User: How does a small helical binder grip a surface where exposed aromatic rings sit among charged and polar side chains? The target is a ribbon-helix-helix CopG domain-containing protein from Morganellaceae, possibly one domain of it.

Target sequence: MSVLLGYSETKTMITYEDLQKTAEEANEKRFTHAEMLRQSIRNFIEHYRHSLAIADPMFRGHNGQQEKIVTLGINDNGVFREKYLHELKLSDDFSLSFHIRTIITTKDPQSTWVTSPITVSRQSEVVTFAFTDDTETISCRIPQGNLLSVYDEAVDTLKLLILNLIKQMAPE

Starting minibinder, 63 residues: MNAKELADLLQLLLEAWLEALSEYNASGDGAEKEDLADALIFYAEKMIYFSKKLKKQVKKEAQ

Predicted starting complex, target first:
């Protein structure tokens, strides 16, 4: 007596179509991962802006253009360039890196600002914000929850780093 | 991705699209408005793409 097992795997070769399908699935996973990070960054920035208690979040710059007190961007060879979240590219380690520009004074003919580098990653549903100064990296894991207060530690860390940079602008 | 995961992703994309629209409406700068219009297009195109994936996945799961 024989039982014929219906093993019908007919694919014996990897084809170009197989490579294309695999690449598409990988791209969709990368996009989904990036969008989850973008949501976390969006929430962090909203909490940061709110926590600054700014009476007017916009001001009119020297050239008559409206300027934001807090701006997302990148540092391109020492020059800050505004970027939007969808323009941030995943690094090879699946993190997003960016800078936050915070304008410190608006009363001079030119504004004074600080830019702060931040890298955000996600592993096993835990989101981590990493803040780098010249010699070390400070990491904040975001607690689980739907409230923006889960970003309190990360926002406080950013503020302390900004304060330290401002103090370094003063003579001893 | 299963149908629930696709729907969750679509919800995230909608929220991002709405935020970009809110920023567009609040902006008084033409160059900024152009950049935000590009963001709106980006998210709309992704929503169409994943909505089509969702339709296919729902059909599969219905057997």
């Amino acid at each position: 007596m024989s039982v014929l097992l219906g093993y019908s795997e007919t694919k014996t070769m990897i084809t170009y179509e197989d490579l294309q399908k695999t690449a598409e699935e990988a791209n969709e996973k990368r996009f989904t991962h990036a969008e989850m990070l973008r949501q976390s960054i969006r929430n962090f920035i909203e909490h940061y802006r709110h926590s600054l208690a700014i009476a007017d979040p916009m001001f009119r710059g020297h050239n008559g253009q409206q300027e934001k007190i807090v701006t997302l961007g990148i540092n391109d060879n020492g020059v800050f360039r505004e970027k939007y979240l969808h323009e941030l590219k995943l690094s090879d380690d699946f993190s997003l890196s960016f800078h936050i520009r915070t304008i410190i004074t608006t009363k001079d003919p030119q504004s004074t600002w600080v830019t702060s580098p931040i890298t955000v990653s996600r592993q096993s549903e835990v989101v981590t914000f990493a803040f780098t100064d010249d010699t070390e990296t400070i990491s904040c894991r975001i607690p689980q929850g739907n409230l923006l207060s889960v970003y309190d530690e990360a926002v406080d860390t950013l503020k302390l780093l900004i304060l330290n940079l401002i103090k370094q602008m003063a003579p001893e | 991705m299963n149908a629930k995961e696709l729907a969750d992703l679509l919800q995230l994309l909608l929220e991002a699209w709405l935020e970009a629209l809110s920023e567009y409406n609040a902006s008084g700068d033409g160059a900024e408005k152009e950049d935000l219009a590009d963001a709106l297009i980006f998210y709309a195109e992704k929503m169409i793409y994943f909505s089509k994936k969702l339709k296919k996945q729902v059909k599969k799961e219905a057997q």

Advisor: It has to cover nonpolar surface while leaving polar groups with partners or water. Here, two binder helices meet a target helix bearing E28, F31, E35, Q39 and R42, and a nearby patch with Y84 and H86. All structures and binding effects are computed rather than measured, so they may be mistaken. Each mutant is made from, and compared with, the best design so far, called the reference.

User: Binder E15 grazes target Q39. What does the swap E15N do?

Advisor: Predicted binding is about the same, so the reference stays. N15 also only brushes Q39, which suggests that neither side chain contributes much in this setting.

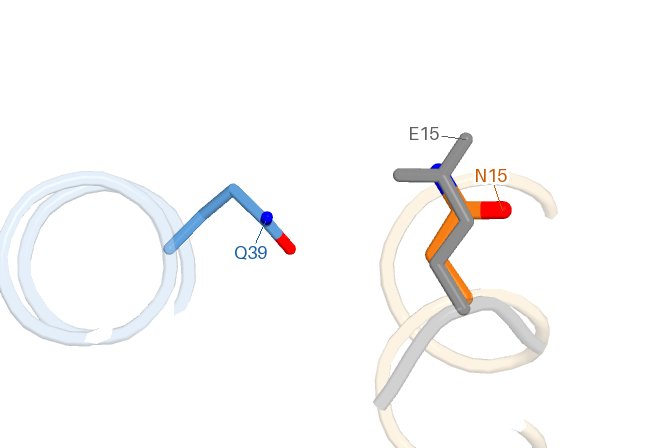
E15N beside target Q39, with the old side chain gray, the new one orange and target residues blue. Dashes in these pictures mark polar contacts in a single prediction; the discussion ignores those that don't recur across predictions.

User: Binder F50 rests against target E28 and F31. What about F50I?

Advisor: It is a far poorer predicted binder, with no reliable bound arrangement. Isoleucine is still hydrophobic, but probably cannot replace a broad ring against F31.

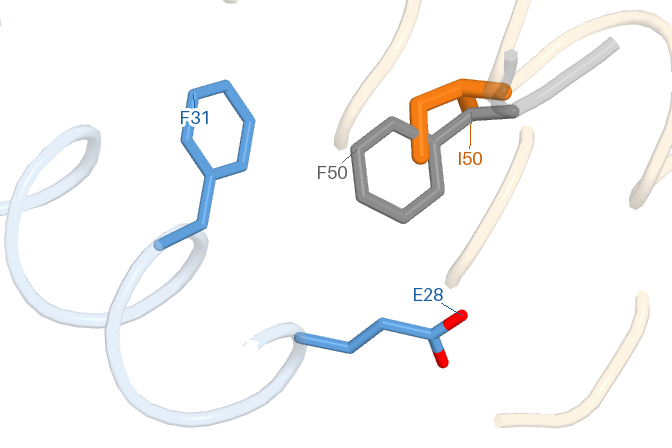
F50I with target E28 and F31.

User: And L12Y, where the binder's leucine lies against target Q39?

Advisor: Predicted binding is much weaker. The mutant cannot be placed with confidence, but tyrosine may be too bulky to fit against the target helix here.

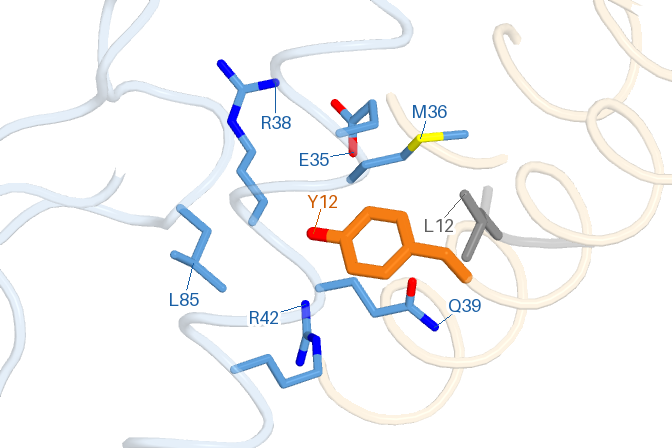
L12Y among target E35, M36, Q39 and R42.

User: Binder E32 forms a salt bridge with target K68 near the like-charged E82, A39 grazes target H86, and Y49 hydrogen-bonds to target E24 and E28. How do E32W, A39Q and Y49H fare together?

Advisor: The mutant ranks worse, and its placement is uncertain. Losing the salt bridge or the tyrosine's hydrogen bonds could matter, but no single swap can be blamed.

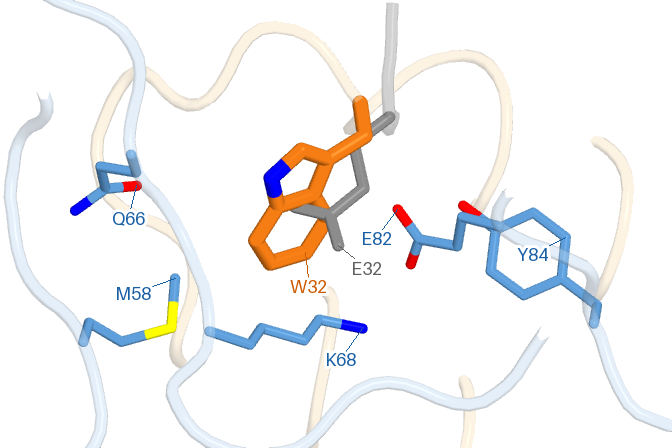
E32W with target K68, E82 and Y84.

User: D29, in a binder loop, just reaches target Q65. What happens with D29N?

Advisor: The ranking hardly moves. N29 keeps the faint contact, and binder A39 settles against target H86. The loop's charge seems to matter little, and the swap is not kept.

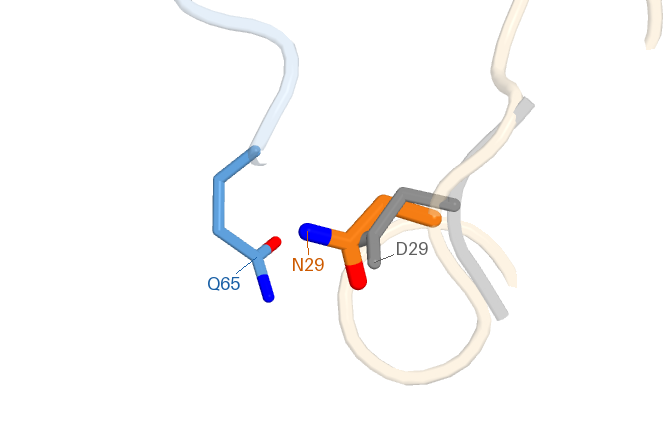
D29N beside target Q65.

User: Binder K46 lies against target F31. What does K46E do?

Advisor: It underperforms in silico and yields no dependable pose. Lysine's long carbon chain may cover F31 better, and glutamate adds negative charge near an already acidic target helix.

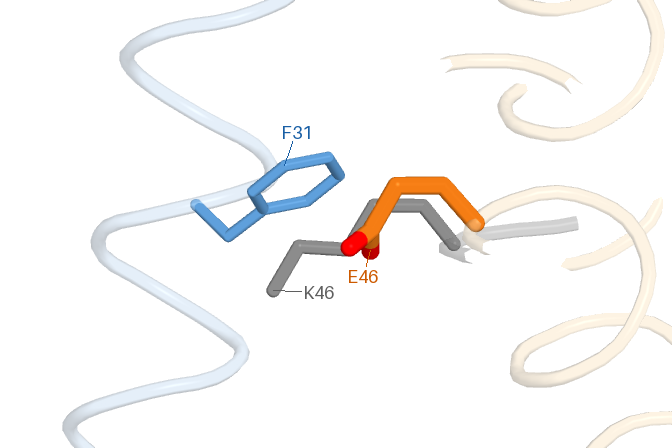
K46E beside target F31.

User: What about L12I, E15N and A20V together? Binder L12 contacts target Q39, E15 grazes it, and A20 has no steady partner.

Advisor: This is a large predicted gain, and the mutant becomes the reference. I12 nestles against target E35, M36 and Q39, N15 hydrogen-bonds to Q39, and V20 reaches target H86. Binder E19 gains a salt bridge to target R42, and binder E23 meets target Y84 and H86. Meanwhile, binder E32 leaves target K68 and E82, and binder D35 leaves Y84. The two branched side chains may seat the first helix more snugly. E15N alone is neutral, so the gain seems to need at least one of the other swaps, but their shares are unknown.

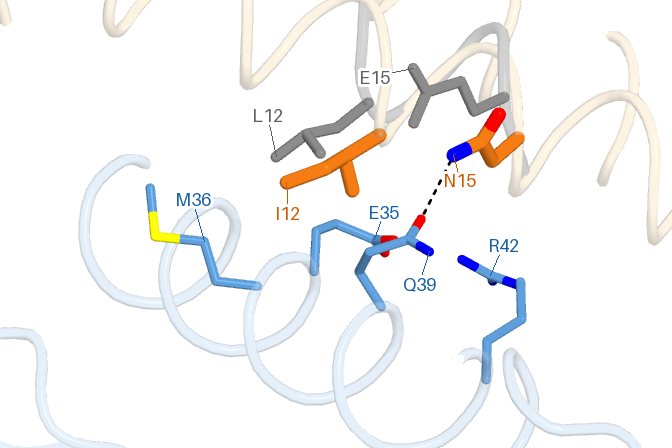
L12I and E15N with target E35, M36, Q39 and R42.

User: Binder I12 now touches target E35, M36 and Q39, L13 touches target F31, and K53 pairs with target E28. What about I12S, L13K and K53H?

Advisor: The mutant ranks far worse, with no trustworthy pose. It removes two hydrophobic side chains and a salt-bridging lysine at once, and any of these could contribute.

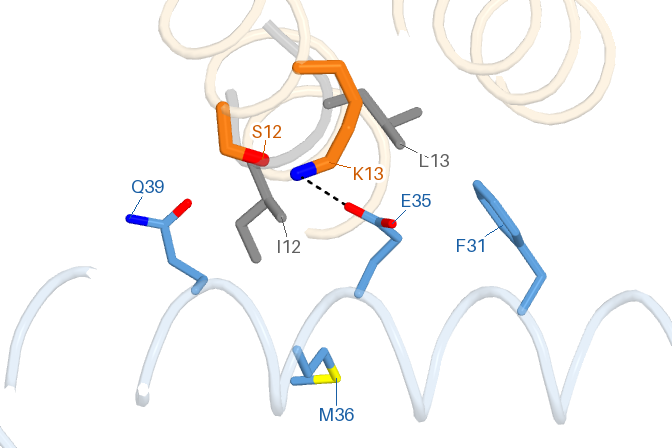
I12S and L13K with target F31, E35, M36 and Q39.

User: Binder L9 sits against target T32. How does L9S fare?

Advisor: Predicted binding is far weaker. S9 hardly reaches T32, and the binder shifts. It picks up contacts with target K29, K68 and Y84, but binder I12 and N15 lose their hold on target Q39, and the salt bridge to target R42 breaks. Leucine probably keeps the first helix in register.

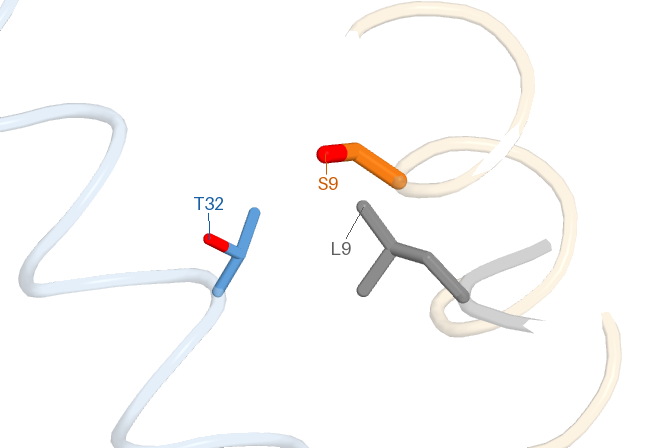
L9S beside target T32.

User: Binder F42 leans on target F31. What does F42Y do?

Advisor: It ranks about level, and the reference stays. Y42 keeps the F31 contact, although binder E23 loses its hydrogen bond to target H86. Either ring appears to serve.

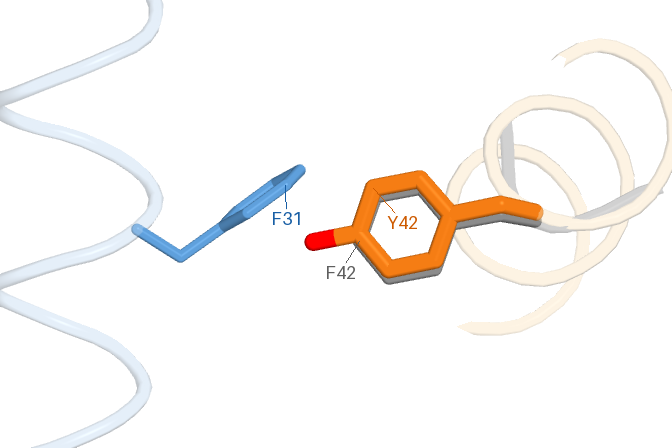
F42Y beside target F31.

User: Binder E23 touches target Y84 and hydrogen-bonds to target H86. What about E23Y?

Advisor: It is a better predicted binder and becomes the reference. Y23 lies against Y84 without the H86 hydrogen bond. A ring may cover Y84 better, and it avoids the cost of partly burying a charge.

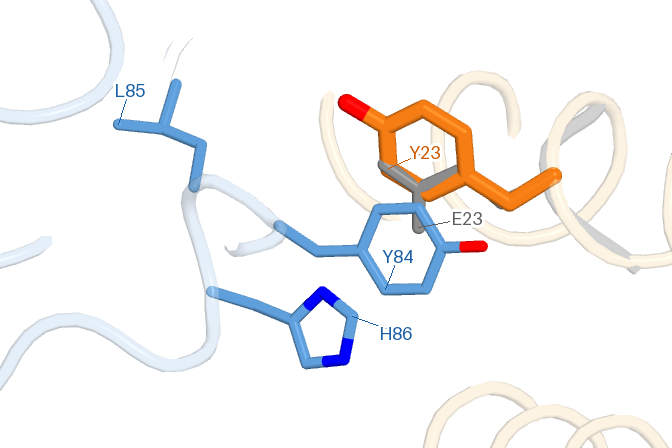
E23Y with target Y84, L85 and H86.

User: Binder A16 lightly touches target E35 and R42. What happens with A16L?

Advisor: The result is a predicted loss. L16 presses on target E35 and R38, while binder Y23 gains contact with target H86 and a hydrogen bond to the backbone of target L85. The added contacts do not explain the result; perhaps leucine crowds charged groups or screens them from water.

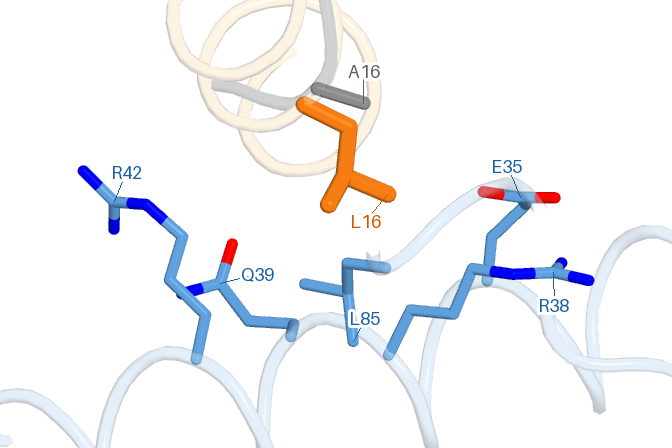
A16L among target E35, R38, R42 and L85.

User: Binder V20 touches target H86, L36 touches target Y84, and Y49 hydrogen-bonds to target E28. How do V20M, L36I and Y49L fare?

Advisor: Together they underperform in silico. M20 reaches both Y84 and H86, and I36 stays on Y84, but L49 has no steady partner, and binder E32 leaves Y84. Losing the tyrosine's grip on E28 is a plausible cause, though it is not isolated.

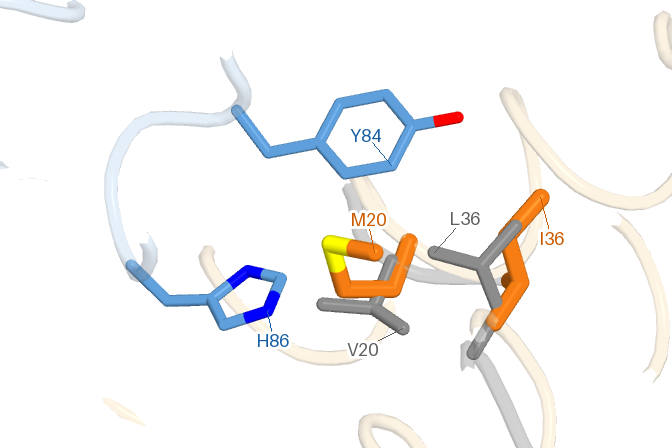
V20M and L36I with target Y84 and H86.

User: And A16M, L36F and Y49F? The old binder residues respectively graze target E35 and R42, rest on Y84, and hydrogen-bond to E28.

Advisor: This mutant ranks worse. M16 reaches target R38, L85 and H86, F36 touches Y84 and H86, and F49 stays against E28 without a hydrogen bond. Binder E19 and E32 lose their packing against target R42 and Y84. Bulk at 16 or the missing hydroxyl could be responsible, and F36 cannot be ruled out.

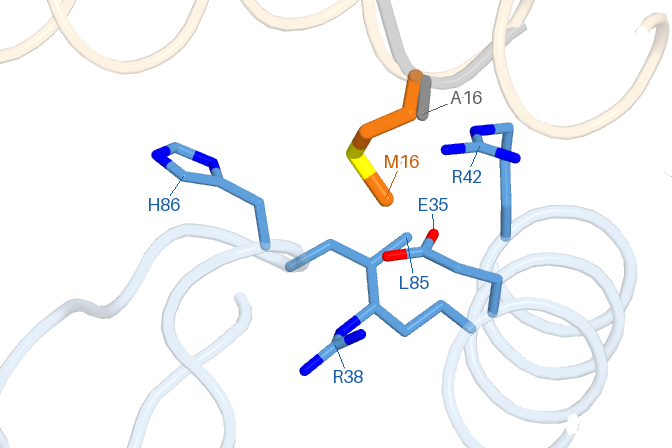
A16M among target E35, R38, R42, L85 and H86.

User: Binder N15 hydrogen-bonds to target Q39. What does N15L do?

Advisor: Predicted binding is weaker. L15 only skims Q39, and binder I12 loses contact with target M36. Asparagine seems useful once it is placed to make the hydrogen bond, which would also explain why it adds nothing to the starting design.

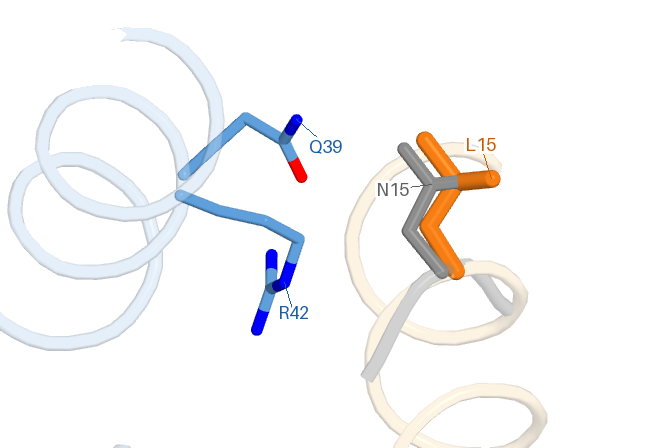
N15L with target Q39 and R42.

User: Binder E32 now rests on target Y84 and hydrogen-bonds to it. What about E32R?

Advisor: Predicted binding is essentially unchanged, so E32 stays. R32 keeps the Y84 contact and trades the hydrogen bond for a salt bridge to target E87. Either charge apparently finds a partner here.

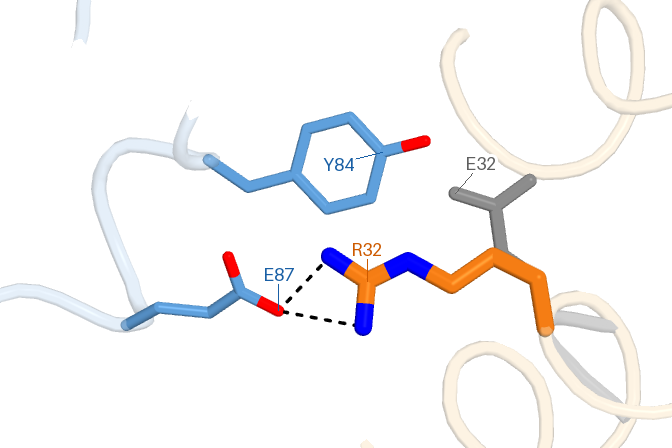
E32R with target Y84 and E87.

User: Binder Y43 hydrogen-bonds to target E35 and touches target H86, K46 lies on target F31, and K53 pairs with target E28. What do Y43K, K46W and K53L do?

Advisor: They bring a large predicted loss. K43 forms a salt bridge with E35 but sits near the target's positive R38. W46 spreads over target N27, E28 and F31, L53 scarcely reaches E28, and binder I12 loses target M36. Repulsion and the lost E28 salt bridge may outweigh the new contacts, though the effects cannot be separated.

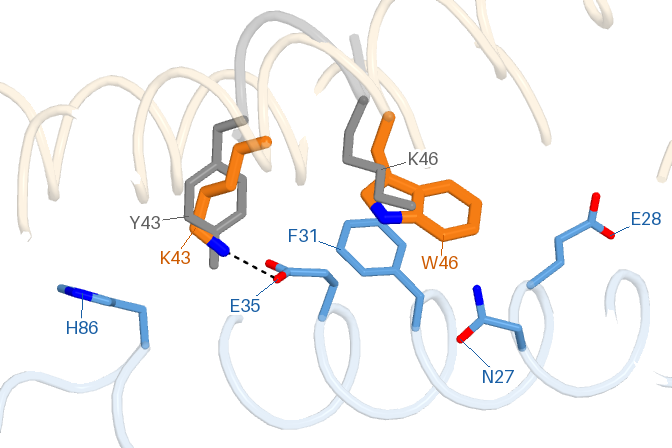
Y43K and K46W with target N27, E28, F31, E35 and H86.

User: What about A16E, at the binder alanine that grazes target E35 and R42?

Advisor: It is a much poorer predicted binder. E16 pairs with R42 and touches target H86, but lies close to the negative E35. Binder Y23 also gains H86, while packing against target M36 and R42 is lost elsewhere, as is the hydrogen bond from binder Y49 to target E28. Since leucine also ranks worse here, size is a likely problem, with repulsion adding to it.

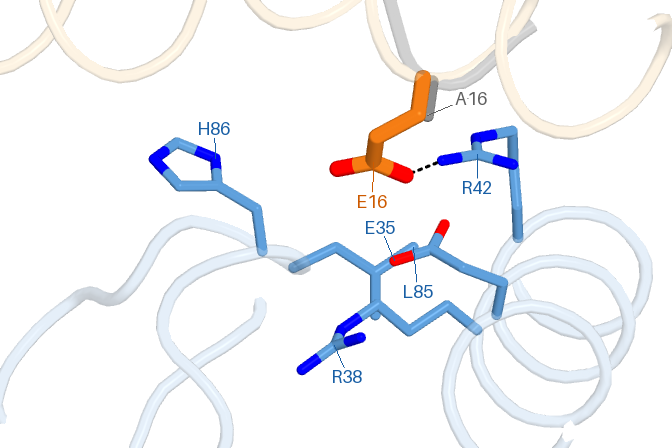
A16E among target E35, R38, R42, L85 and H86.

User: Which design ranks best overall?

Advisor: The one carrying L12I, E15N, A20V and E23Y. It ranks far better than the start, and its interface is predicted with confidence.

Its sequence: MNAKELADLLQILLNAWLEVLSYYNASGDGAEKEDLADALIFYAEKMIYFSKKLKKQVKKEAQ

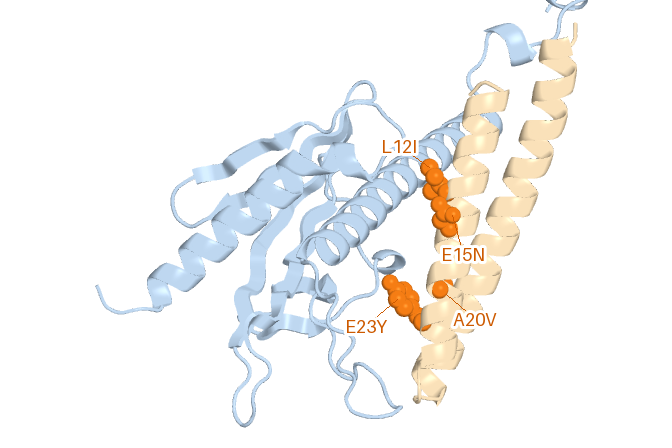
The whole complex, with the target pale blue, the binder pale orange and side chains that differ from the start as orange spheres.

User: What does this target want from a binder?

Advisor: The predictions favor hydrophobic side chains fitted along the target helix: binder L9 on target T32, I12 against target E35, M36 and Q39, and the F50 ring on target F31. Binder L13, K46 and either phenylalanine or tyrosine at 42 also surround F31. At the target's Y84 and H86, they favor tyrosine over glutamate at binder position 23, with V20 and L36 alongside.

Polar partners complete the modelled interface: binder N15 for target Q39, E19 for target R42, Y43 for target E35, and Y49 and K53 for target E28. Of these, only N15 is supported by a single swap. Binder positions 29 and 32 tolerate the charge changes tried.

On the binder, the predictions favor keeping position 16 small, and avoiding serine at 9, tyrosine at 12, leucine at 15, isoleucine at 50 and glutamate at 16 or 46.